Scientist: The target is a ubiquitin-like domain-containing protein from Paramecium: MNQRFKCCTNESIQDRFTIIVENHENDRDYIEVTLNEKIFDVKKRIFNQQINPAKSQLYFKRTKLQNDQTIKDCQLKQDSMVYIIYGDNISE

The starting nanobody, numbered sequentially like the target, is: QVQLVESGGGLVQPGRSLRLSCAASGYTYSPLIMAWYRQAPGKQRELVASIFIDGVTYYADSVKGRFTISRDNGKNTVYLQMNSLKPEDTAVYYCNVKDDDYWGQGTQVTVSS

Folding the sequences together gives this model.
């Protein structure tokens, strides 16, 4: 078997992991993510798809996460704690 | 050693204002999230307002439009301006740094005739 097929395994189960998302009311959601997934798309799935991604902000280690970043770009890993703020009660 | 010291509580009549302050010492950087919580006797502690390092704020519905949270990142100090106070605002108010789950000892606010 040649080495060409090994490039297809770079999407192994190791690229899927869980992050912890906590909101302003201390509720937690556990979100399965992949390394190449964009932050904007992750936002769509938080709290059973109830979050408007355009009106929410994610923070990790004192840094606001940008919608066009990937999970890899943000250096998120298994059990990373991410904070979310969302809804009509936030200011810009 | 991080310490959070609240001040500015007291007894006031309904409709009056108070300004709470909380200084966070022992930090070499600005906290990501500073917040005010409150707890009335026999009730669970509840989030009142929070403010992120970039100035984004959140308010509980019960205080929105009456309370204003602000911060001075140079002093690691968070403020709560409480206007149009009501008897149901009576509680011990706690300063919190959510990043590391540090809490102050609390300051009493009592709104009564």
């Amino acid at each position: 078997m040649n080495q060409r097929f090994k490039c297809c395994t770079n999407e192994s189960i190791q690229d899927r992991f869980t992050i912890i998302v906590e909101n302003h009311e201390n509720d937690r959601d556990y979100i399965e993510v992949t390394l190449n997934e964009k932050i904007f798309d992750v936002k769509k799935r938080i709290f059973n798809q109830q979050i408007n991604p355009a009106k929410s902000q994610l923070y990790f280690k004192r840094t606001k996460l940008q919608n066009d970043q990937t999970i890899k770009d943000c250096q998120l890993k298994q059990d990373s704690m991410v904070y979310i703020i969302y809804g009509d009660n936030i200011s810009e | 050693q991080v310490q959070l010291v609240e001040s500015g509580g007291g007894l006031v009549q309904p409709g009056r204002s108070l300004r709470l302050s909380c200084a966070a010492s022992g930090y070499t950087y600005s906290p990501l999230i500073m917040a005010w919580y409150r707890q009335a006797p026999g009730k669970q502690r509840e989030l009142v307002a929070s403010i992120f390092i970039d100035g984004v704020t959140y308010y509980a519905d019960s205080v929105k439009g009456r309370f204003t949270i602000s911060r001075d990142n140079g002093k690691n100090t968070v403020y709560l301006q409480m206007n149009s106070l009501k008897p149901e605002d009576t509680a011990v108010y706690y300063c919190n740094v959510k990043d590391d789950d540090y809490w102050g000892q609390g300051t009493q606010v009592t709104v009564s005739s």

All structures and binding effects here are predicted by computation, not measured in a laboratory.

What does the binder substitution Tyr58→Gln do?

Colleague: Tyr58, in the CDR2 loop, lies against the target's His24, Ile85 and Asn89. Glutamine is predicted to diminish binding. No reliable pose emerges, perhaps because a flexible amide cannot replace a broad ring.

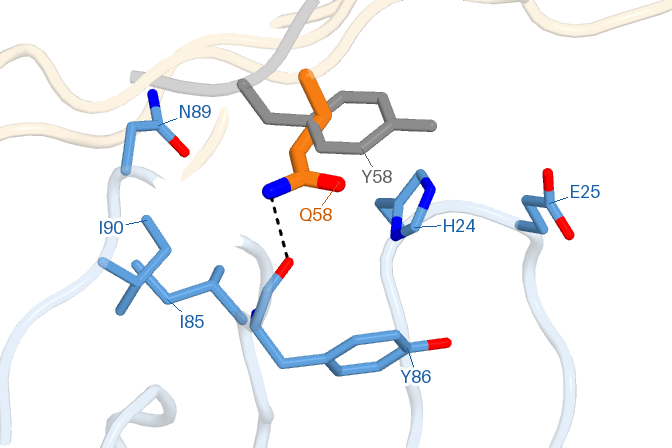
Tyr58→Gln near the target's His24, Ile85 and Asn89, with the old side chain gray, the new one orange and target residues blue. In every panel, a dashed line is a polar contact in that particular model; only those that persist from model to model count as bonds in the text.

Scientist: What about Val56→Ile, Tyr58→Ile and Lys98→Ala together?

Colleague: Besides Tyr58, this alters CDR2's Val56, which touches the target's Ile85 and Ile90, and CDR3's Lys98, which salt-bridges to Glu22, hydrogen-bonds to Asn26 and touches Tyr83. Predicted binding is weaker, and the pose is uncertain. Alanine cannot make lysine's polar bonds, though any of the substitutions could be responsible.

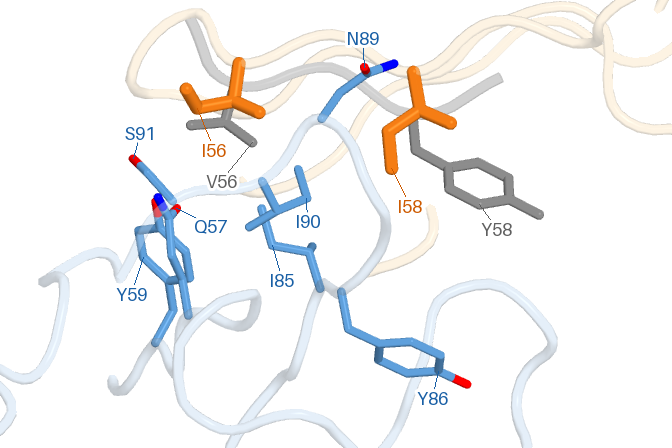
Tyr58→Ile and Val56→Ile near the target's Ile85, Asn89 and Ile90.

Scientist: And Leu32→Val, Ile33→Phe and Phe52→Asn?

Colleague: In CDR1, Leu32 meets the target's Tyr59 and Arg62, and Ile33 meets Tyr83. CDR2's Phe52 covers the target's Tyr59 and Ile85. The modelled interface deteriorates, leaving no dependable placement. Reshaping these nonpolar side chains and making one polar may spoil their joint fit.

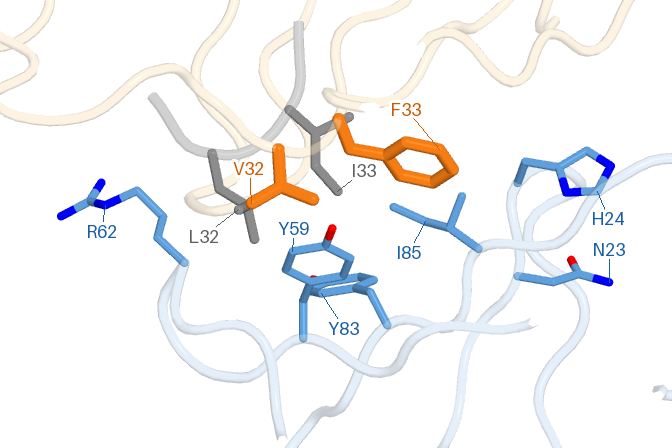
Leu32→Val and Ile33→Phe near the target's Tyr59, Arg62 and Tyr83.

Scientist: How does Tyr58→His fare?

Colleague: It puts a different ring where tyrosine meets the target's His24, Ile85 and Asn89. Predicted binding weakens, with no settled pose. As with glutamine, a smaller, more polar side chain may cover this patch poorly.

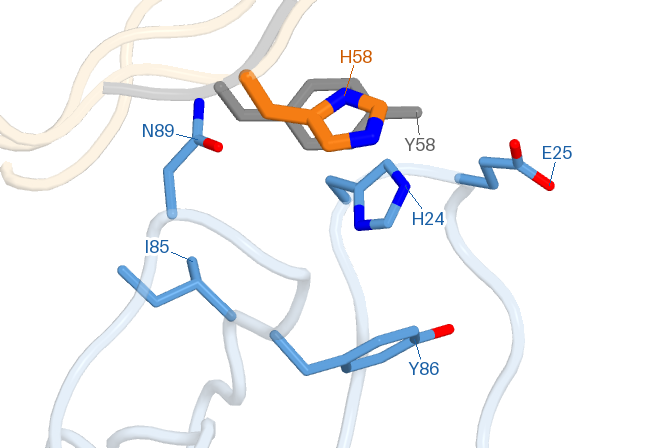
Tyr58→His near the target's His24, Ile85 and Asn89.

Scientist: Suppose a step combines Tyr29→Asn, Phe52→Arg and Asp54→His.

Colleague: CDR1's Tyr29 touches and hydrogen-bonds to the target's Arg62. Phe52 and CDR2's Asp54 both touch the target's Tyr59, and Asp54 also hydrogen-bonds to it and salt-bridges to the target's Lys64. The combination is predicted to diminish binding, and its position is unclear. Removing an acid and adding arginine near positive target residues may be unfavorable.

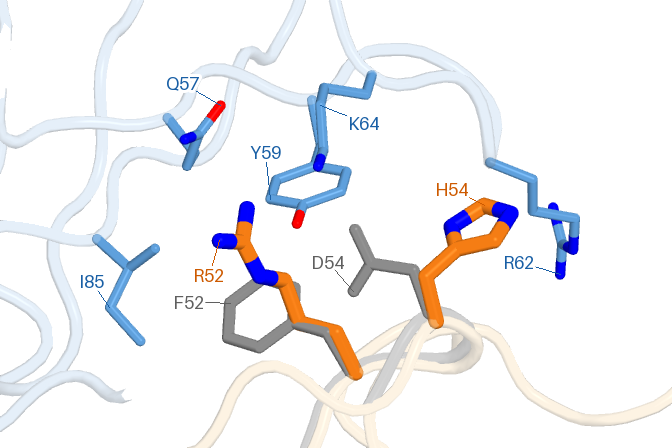
Phe52→Arg and Asp54→His, laid onto the earlier design's pose, near the target's Tyr59, Arg62 and Lys64.

Scientist: What happens with Leu32→Phe, Phe52→Leu and Asp99→Val?

Colleague: Leu32 and Phe52 both lean on the target's Tyr59, while CDR3's Asp99 forms a salt bridge with Arg62. The modelled interface deteriorates, and no trustworthy pose remains. Valine cannot pair with arginine's charge, but this step cannot separate that loss from the other substitutions.

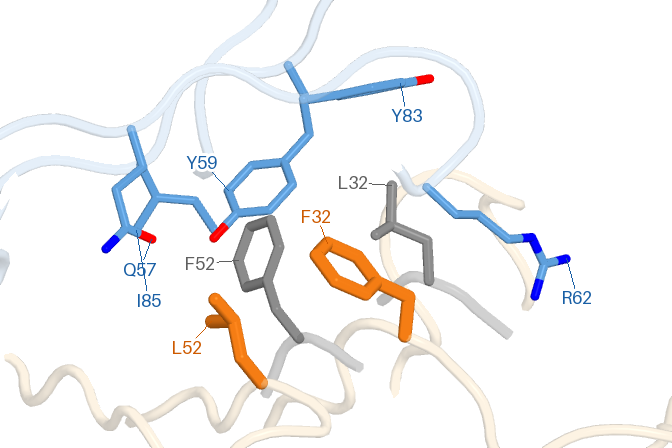
Leu32→Phe and Phe52→Leu near the target's Tyr59, Tyr83 and Ile85.

Scientist: And Leu32→Trp, Thr57→Asn and Asp99→Lys?

Colleague: Leu32 and Asp99 both contact the target's Arg62. CDR2's Thr57 pairs backbone to backbone with Ser91 and hydrogen-bonds to it further. Predicted binding is weaker, without a convincing pose. Lysine could repel Arg62, or tryptophan could crowd it. The starting design is still the incumbent, the best so far.

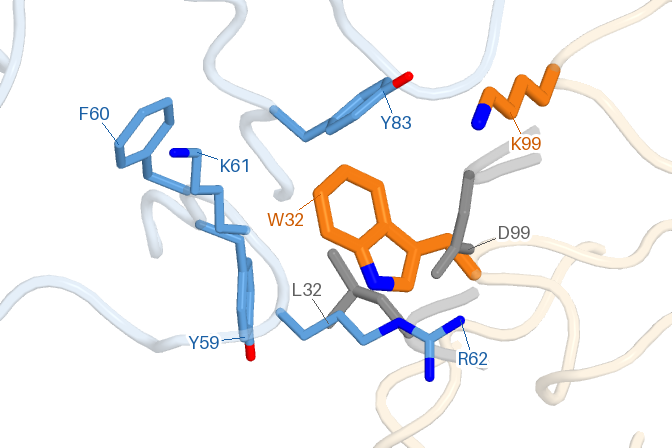
Leu32→Trp and Asp99→Lys near the target's Tyr59, Lys61 and Arg62.

Scientist: What do Tyr29→Glu, Thr57→Ser and Tyr59→Arg do?

Colleague: Tyr29 bonds to the target's Arg62 and Thr57 to Ser91, while the binder's own Tyr59, in CDR2, makes a backbone hydrogen bond to Asn89. The modelled interface improves, and all three carry forward. Glu29 salt-bridges to Arg62, Ser57 keeps the backbone pairing, and Arg59 adds backbone pairing with Asn89. The binder's Ser30 now bonds to Arg62 through the backbone, and Phe52 reaches Tyr83. Charge complementarity plausibly helps, though no substitution is isolated.

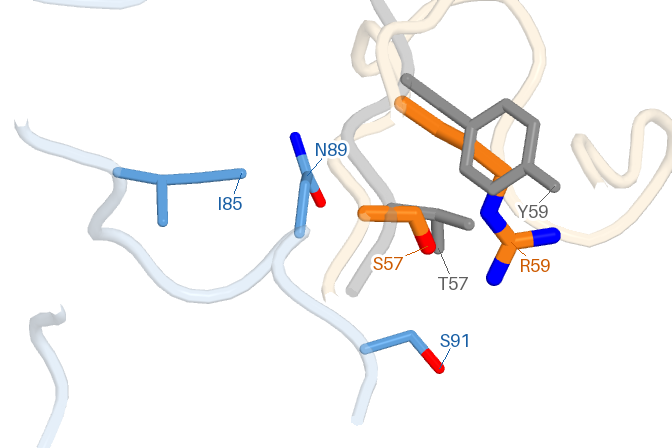
Thr57→Ser and Tyr59→Arg near the target's Asn89 and Ser91.

Scientist: From there, what about Ser30→Gly, Phe52→Gly and Tyr58→Thr?

Colleague: CDR1's Ser30 has that bond to Arg62, Phe52 spans the target's Tyr59, Tyr83 and Ile85, and Tyr58 touches His24 and Asn89. Predicted binding is much weaker, and the binder cannot be placed reliably. Stripping away both rings probably leaves gaps, and glycines may loosen the loops.

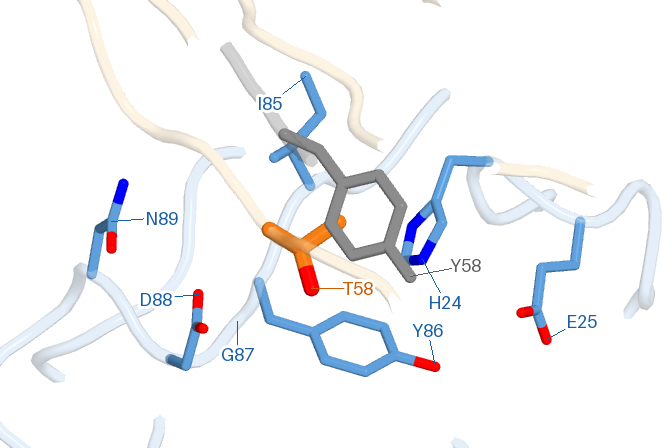
Tyr58→Thr near the target's His24, Ile85 and Asn89.

Scientist: And Leu32→Phe by itself?

Colleague: In the incumbent, Leu32 touches the target's Tyr59, Arg62 and Tyr83. Phenylalanine is predicted to boost binding and is kept. It meets the same residues, perhaps filling the space better with its flat ring. The binder's framework Lys64 settles against Asn89, while Glu29 loses some contact with Arg62. The earlier setback involving Phe32 may therefore reflect its accompanying substitutions or the different background.

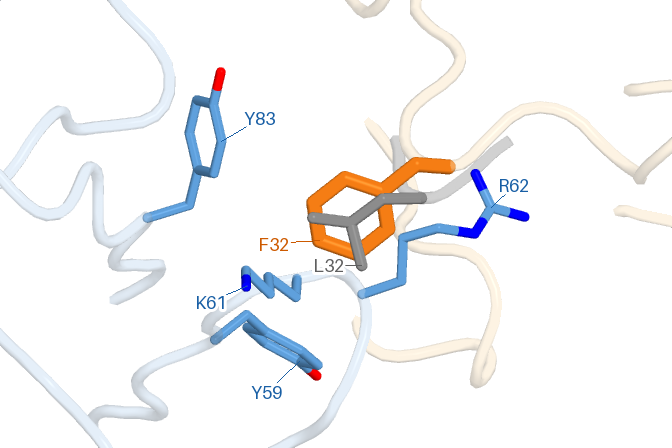
Leu32→Phe near the target's Tyr59, Arg62 and Tyr83.

Scientist: How about Phe32→Tyr, Gly55→Asp and Ser57→Tyr?

Colleague: Phe32 sits in that same patch, CDR2's Gly55 grazes the target's Ser91 and Glu92, and Ser57 hydrogen-bonds to Ser91. The modelled interface deteriorates sharply, with no credible pose. Aspartate might repel Glu92, or either tyrosine might be too bulky.

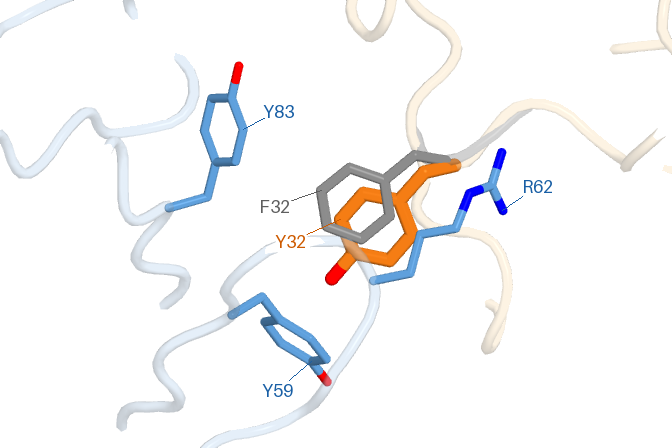
Phe32→Tyr near the target's Tyr59, Arg62 and Tyr83.

Scientist: What comes of Ser30→Thr, Ser50→Thr and Phe52→Leu?

Colleague: Ser30 has its backbone bond to the target's Arg62, CDR2's Ser50 skims His24, and Phe52 covers Tyr59, Tyr83 and Ile85. Predicted binding is stronger, making this the incumbent. Thr30 and Leu52 preserve those contacts, Thr50 also brushes Tyr83 and Ile85, and Phe32 loses Tyr83. Position 52 apparently needs no ring here, but the contacts do not clearly explain the gain.

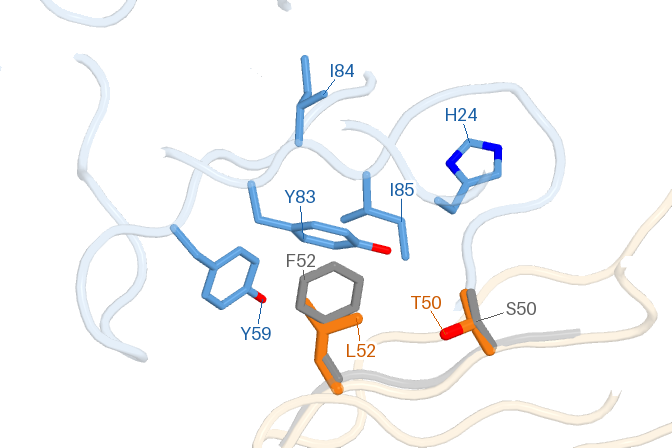
Phe52→Leu and Ser50→Thr near the target's His24, Tyr59, Tyr83 and Ile85.

Scientist: And Thr30→Arg, Ile33→Val and Asp54→Tyr?

Colleague: Thr30 bonds to the target's Arg62, Ile33 touches Tyr83, and Asp54 bonds to the target's Tyr59 and Lys64. This step is predicted to diminish binding. Arg30 and Val33 retain their contacts. Tyr54 still touches the target's Tyr59 and bonds to Arg62's backbone, but aspartate's hydrogen bond and salt bridge are gone, a plausible cost.

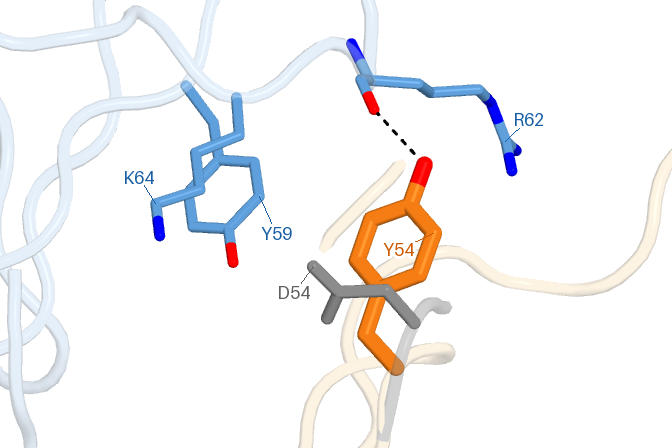
Asp54→Tyr near the target's Tyr59, Arg62 and Lys64.

Scientist: What about Leu52→Ile, Tyr58→Trp and Asp101→Asn?

Colleague: Leu52 rests against the target's Tyr59, Tyr83 and Ile85, and Tyr58 against His24, Ile85 and Asn89. CDR3's Asp101 has no lasting target contact. The modelled interface improves, and all three join the incumbent. Each position's partners are unchanged. Tryptophan may cover its patch more fully, consistent with the setbacks for smaller residues there, but the credit cannot be assigned.

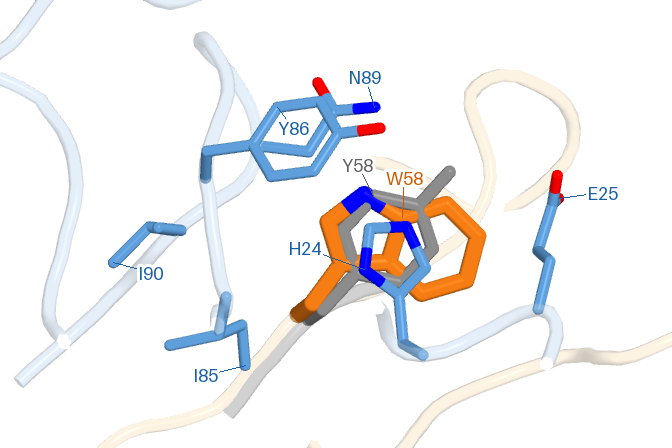
Tyr58→Trp near the target's His24, Ile85 and Asn89.

Scientist: Suppose we take Asp54→Phe, Gly55→Asn and Val56→Ile.

Colleague: Asp54 bonds to the target's Tyr59 and Lys64, Gly55 lightly contacts Ser91 and Glu92, and Val56 now touches Ile85 and Glu92. Predicted binding falls steeply. Phe54 touches the target's Tyr59 without either polar bond, Asn55 makes no steady contact, and Ile56 shifts to Ile90. Ile52 loses Tyr83 and Ile85. Those losses seem to outweigh new contacts from the binder's Leu47 to Glu25 and Lys98 to Glu22.

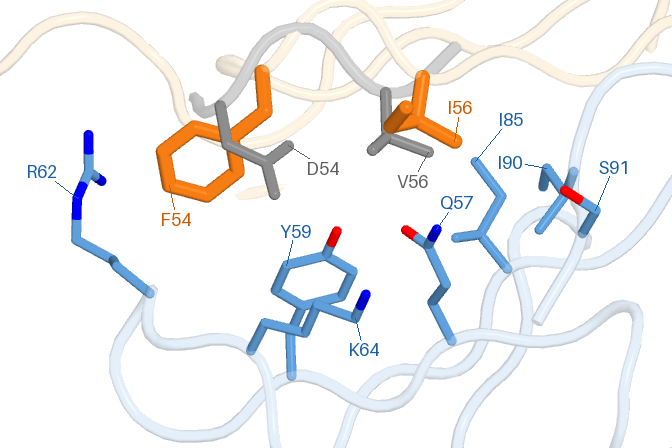
Val56→Ile and Asp54→Phe near the target's Tyr59, Lys64, Ile85 and Ile90.

Scientist: What does Ile33→Leu do alone?

Colleague: Ile33 sits against the target's Tyr83. Its isomer is predicted to diminish binding greatly. Leucine still touches Tyr83, so the contacts leave this unexplained; isoleucine's particular shape may matter.

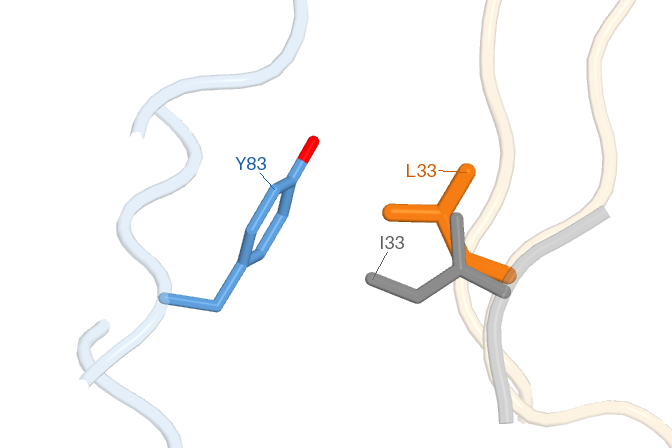
Ile33→Leu beside the target's Tyr83.

Scientist: And Phe32→Leu?

Colleague: Phe32 now contacts the target's Tyr59 and Arg62. With leucine, predicted binding is far weaker. Only the Arg62 contact remains, suggesting that the ring is valuable for reaching the target's Tyr59. That agrees with the gain from the opposite substitution.

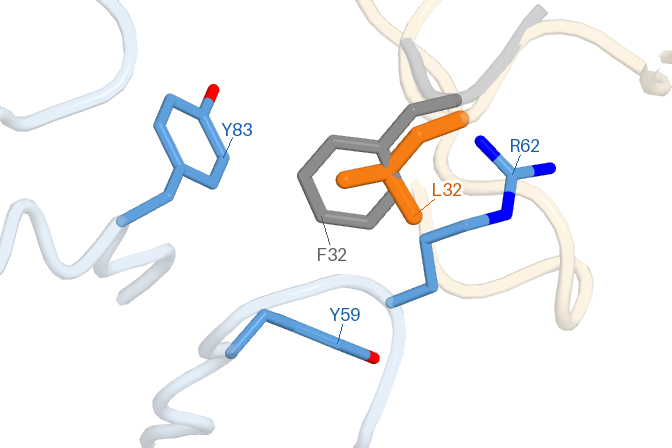
Phe32→Leu near the target's Tyr59, Arg62 and Tyr83.

Scientist: How do Glu29→Pro, Ile33→Thr and Ile53→Val fare?

Colleague: Glu29 salt-bridges to the target's Arg62, Ile33 touches Tyr83, and CDR2's Ile53 grazes Arg62. The modelled interface deteriorates. Pro29 touches Arg62 without a salt bridge, Thr33 only brushes Tyr83, and Val53 still grazes Arg62. The binder's Ser57 loses its bond to Ser91, and Arg59 and Asp61 lose bonds to Asn89. New contacts from Thr50 to His24, Gly55 to Asn89 and Val56 to Ile90 apparently do not compensate.

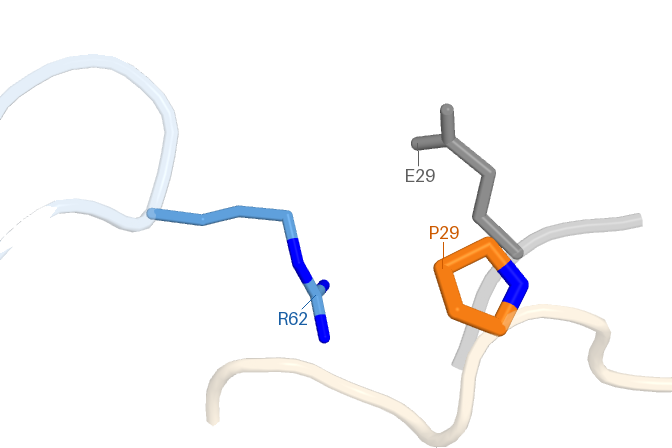
Glu29→Pro beside the target's Arg62.

Scientist: Which design is best overall?

Colleague: The incumbent carrying Tyr29→Glu, Ser30→Thr, Leu32→Phe, Ser50→Thr, Phe52→Ile, Thr57→Ser, Tyr58→Trp, Tyr59→Arg and Asp101→Asn. Its predicted binding is far stronger than the starting design's, and its interface is modelled with confidence.

Its sequence is: QVQLVESGGGLVQPGRSLRLSCAASGYTETPFIMAWYRQAPGKQRELVATIIIDGVSWRADSVKGRFTISRDNGKNTVYLQMNSLKPEDTAVYYCNVKDDNYWGQGTQVTVSS

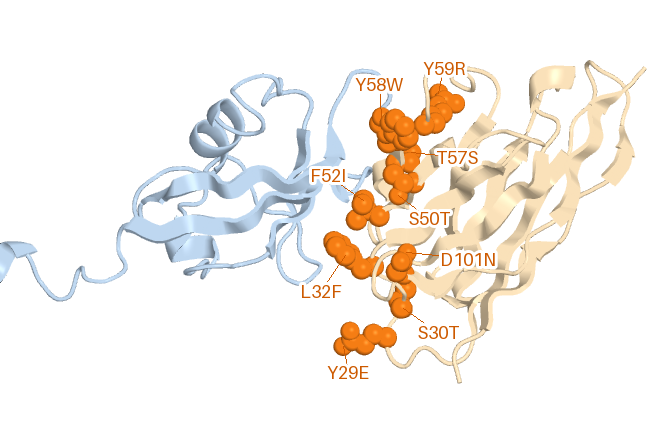
The final complex, with the target pale blue, the binder pale orange and side chains differing from the start as orange spheres.

Scientist: So what does this target want from a binder?

Colleague: The predictions favor close nonpolar contact across the target's Tyr59, Tyr83 and Ile85, supplied by the binder's Phe32, Ile33, Ile52 and Val56. They also favor a large aromatic at binder position 58, against His24, Ile85 and Asn89. Single substitutions give the clearest support at positions 32, 33 and 58.

Around that core, the favored design matches charges: Glu29 and Asp99 face the target's Arg62, Asp54 faces the target's Lys64, and Lys98 faces Glu22. Backbone bonds link binder positions 30, 57 and 59 to Arg62, Ser91 and Asn89 respectively, while the binder's framework Asp61 and Lys64 also hold Asn89. These preferences are less certain, resting on contacts and combined substitutions.

The predictions argue against leucine at 32 or 33, smaller polar residues at 58, glycine or polar residues at 52, and giving up the salt bridges.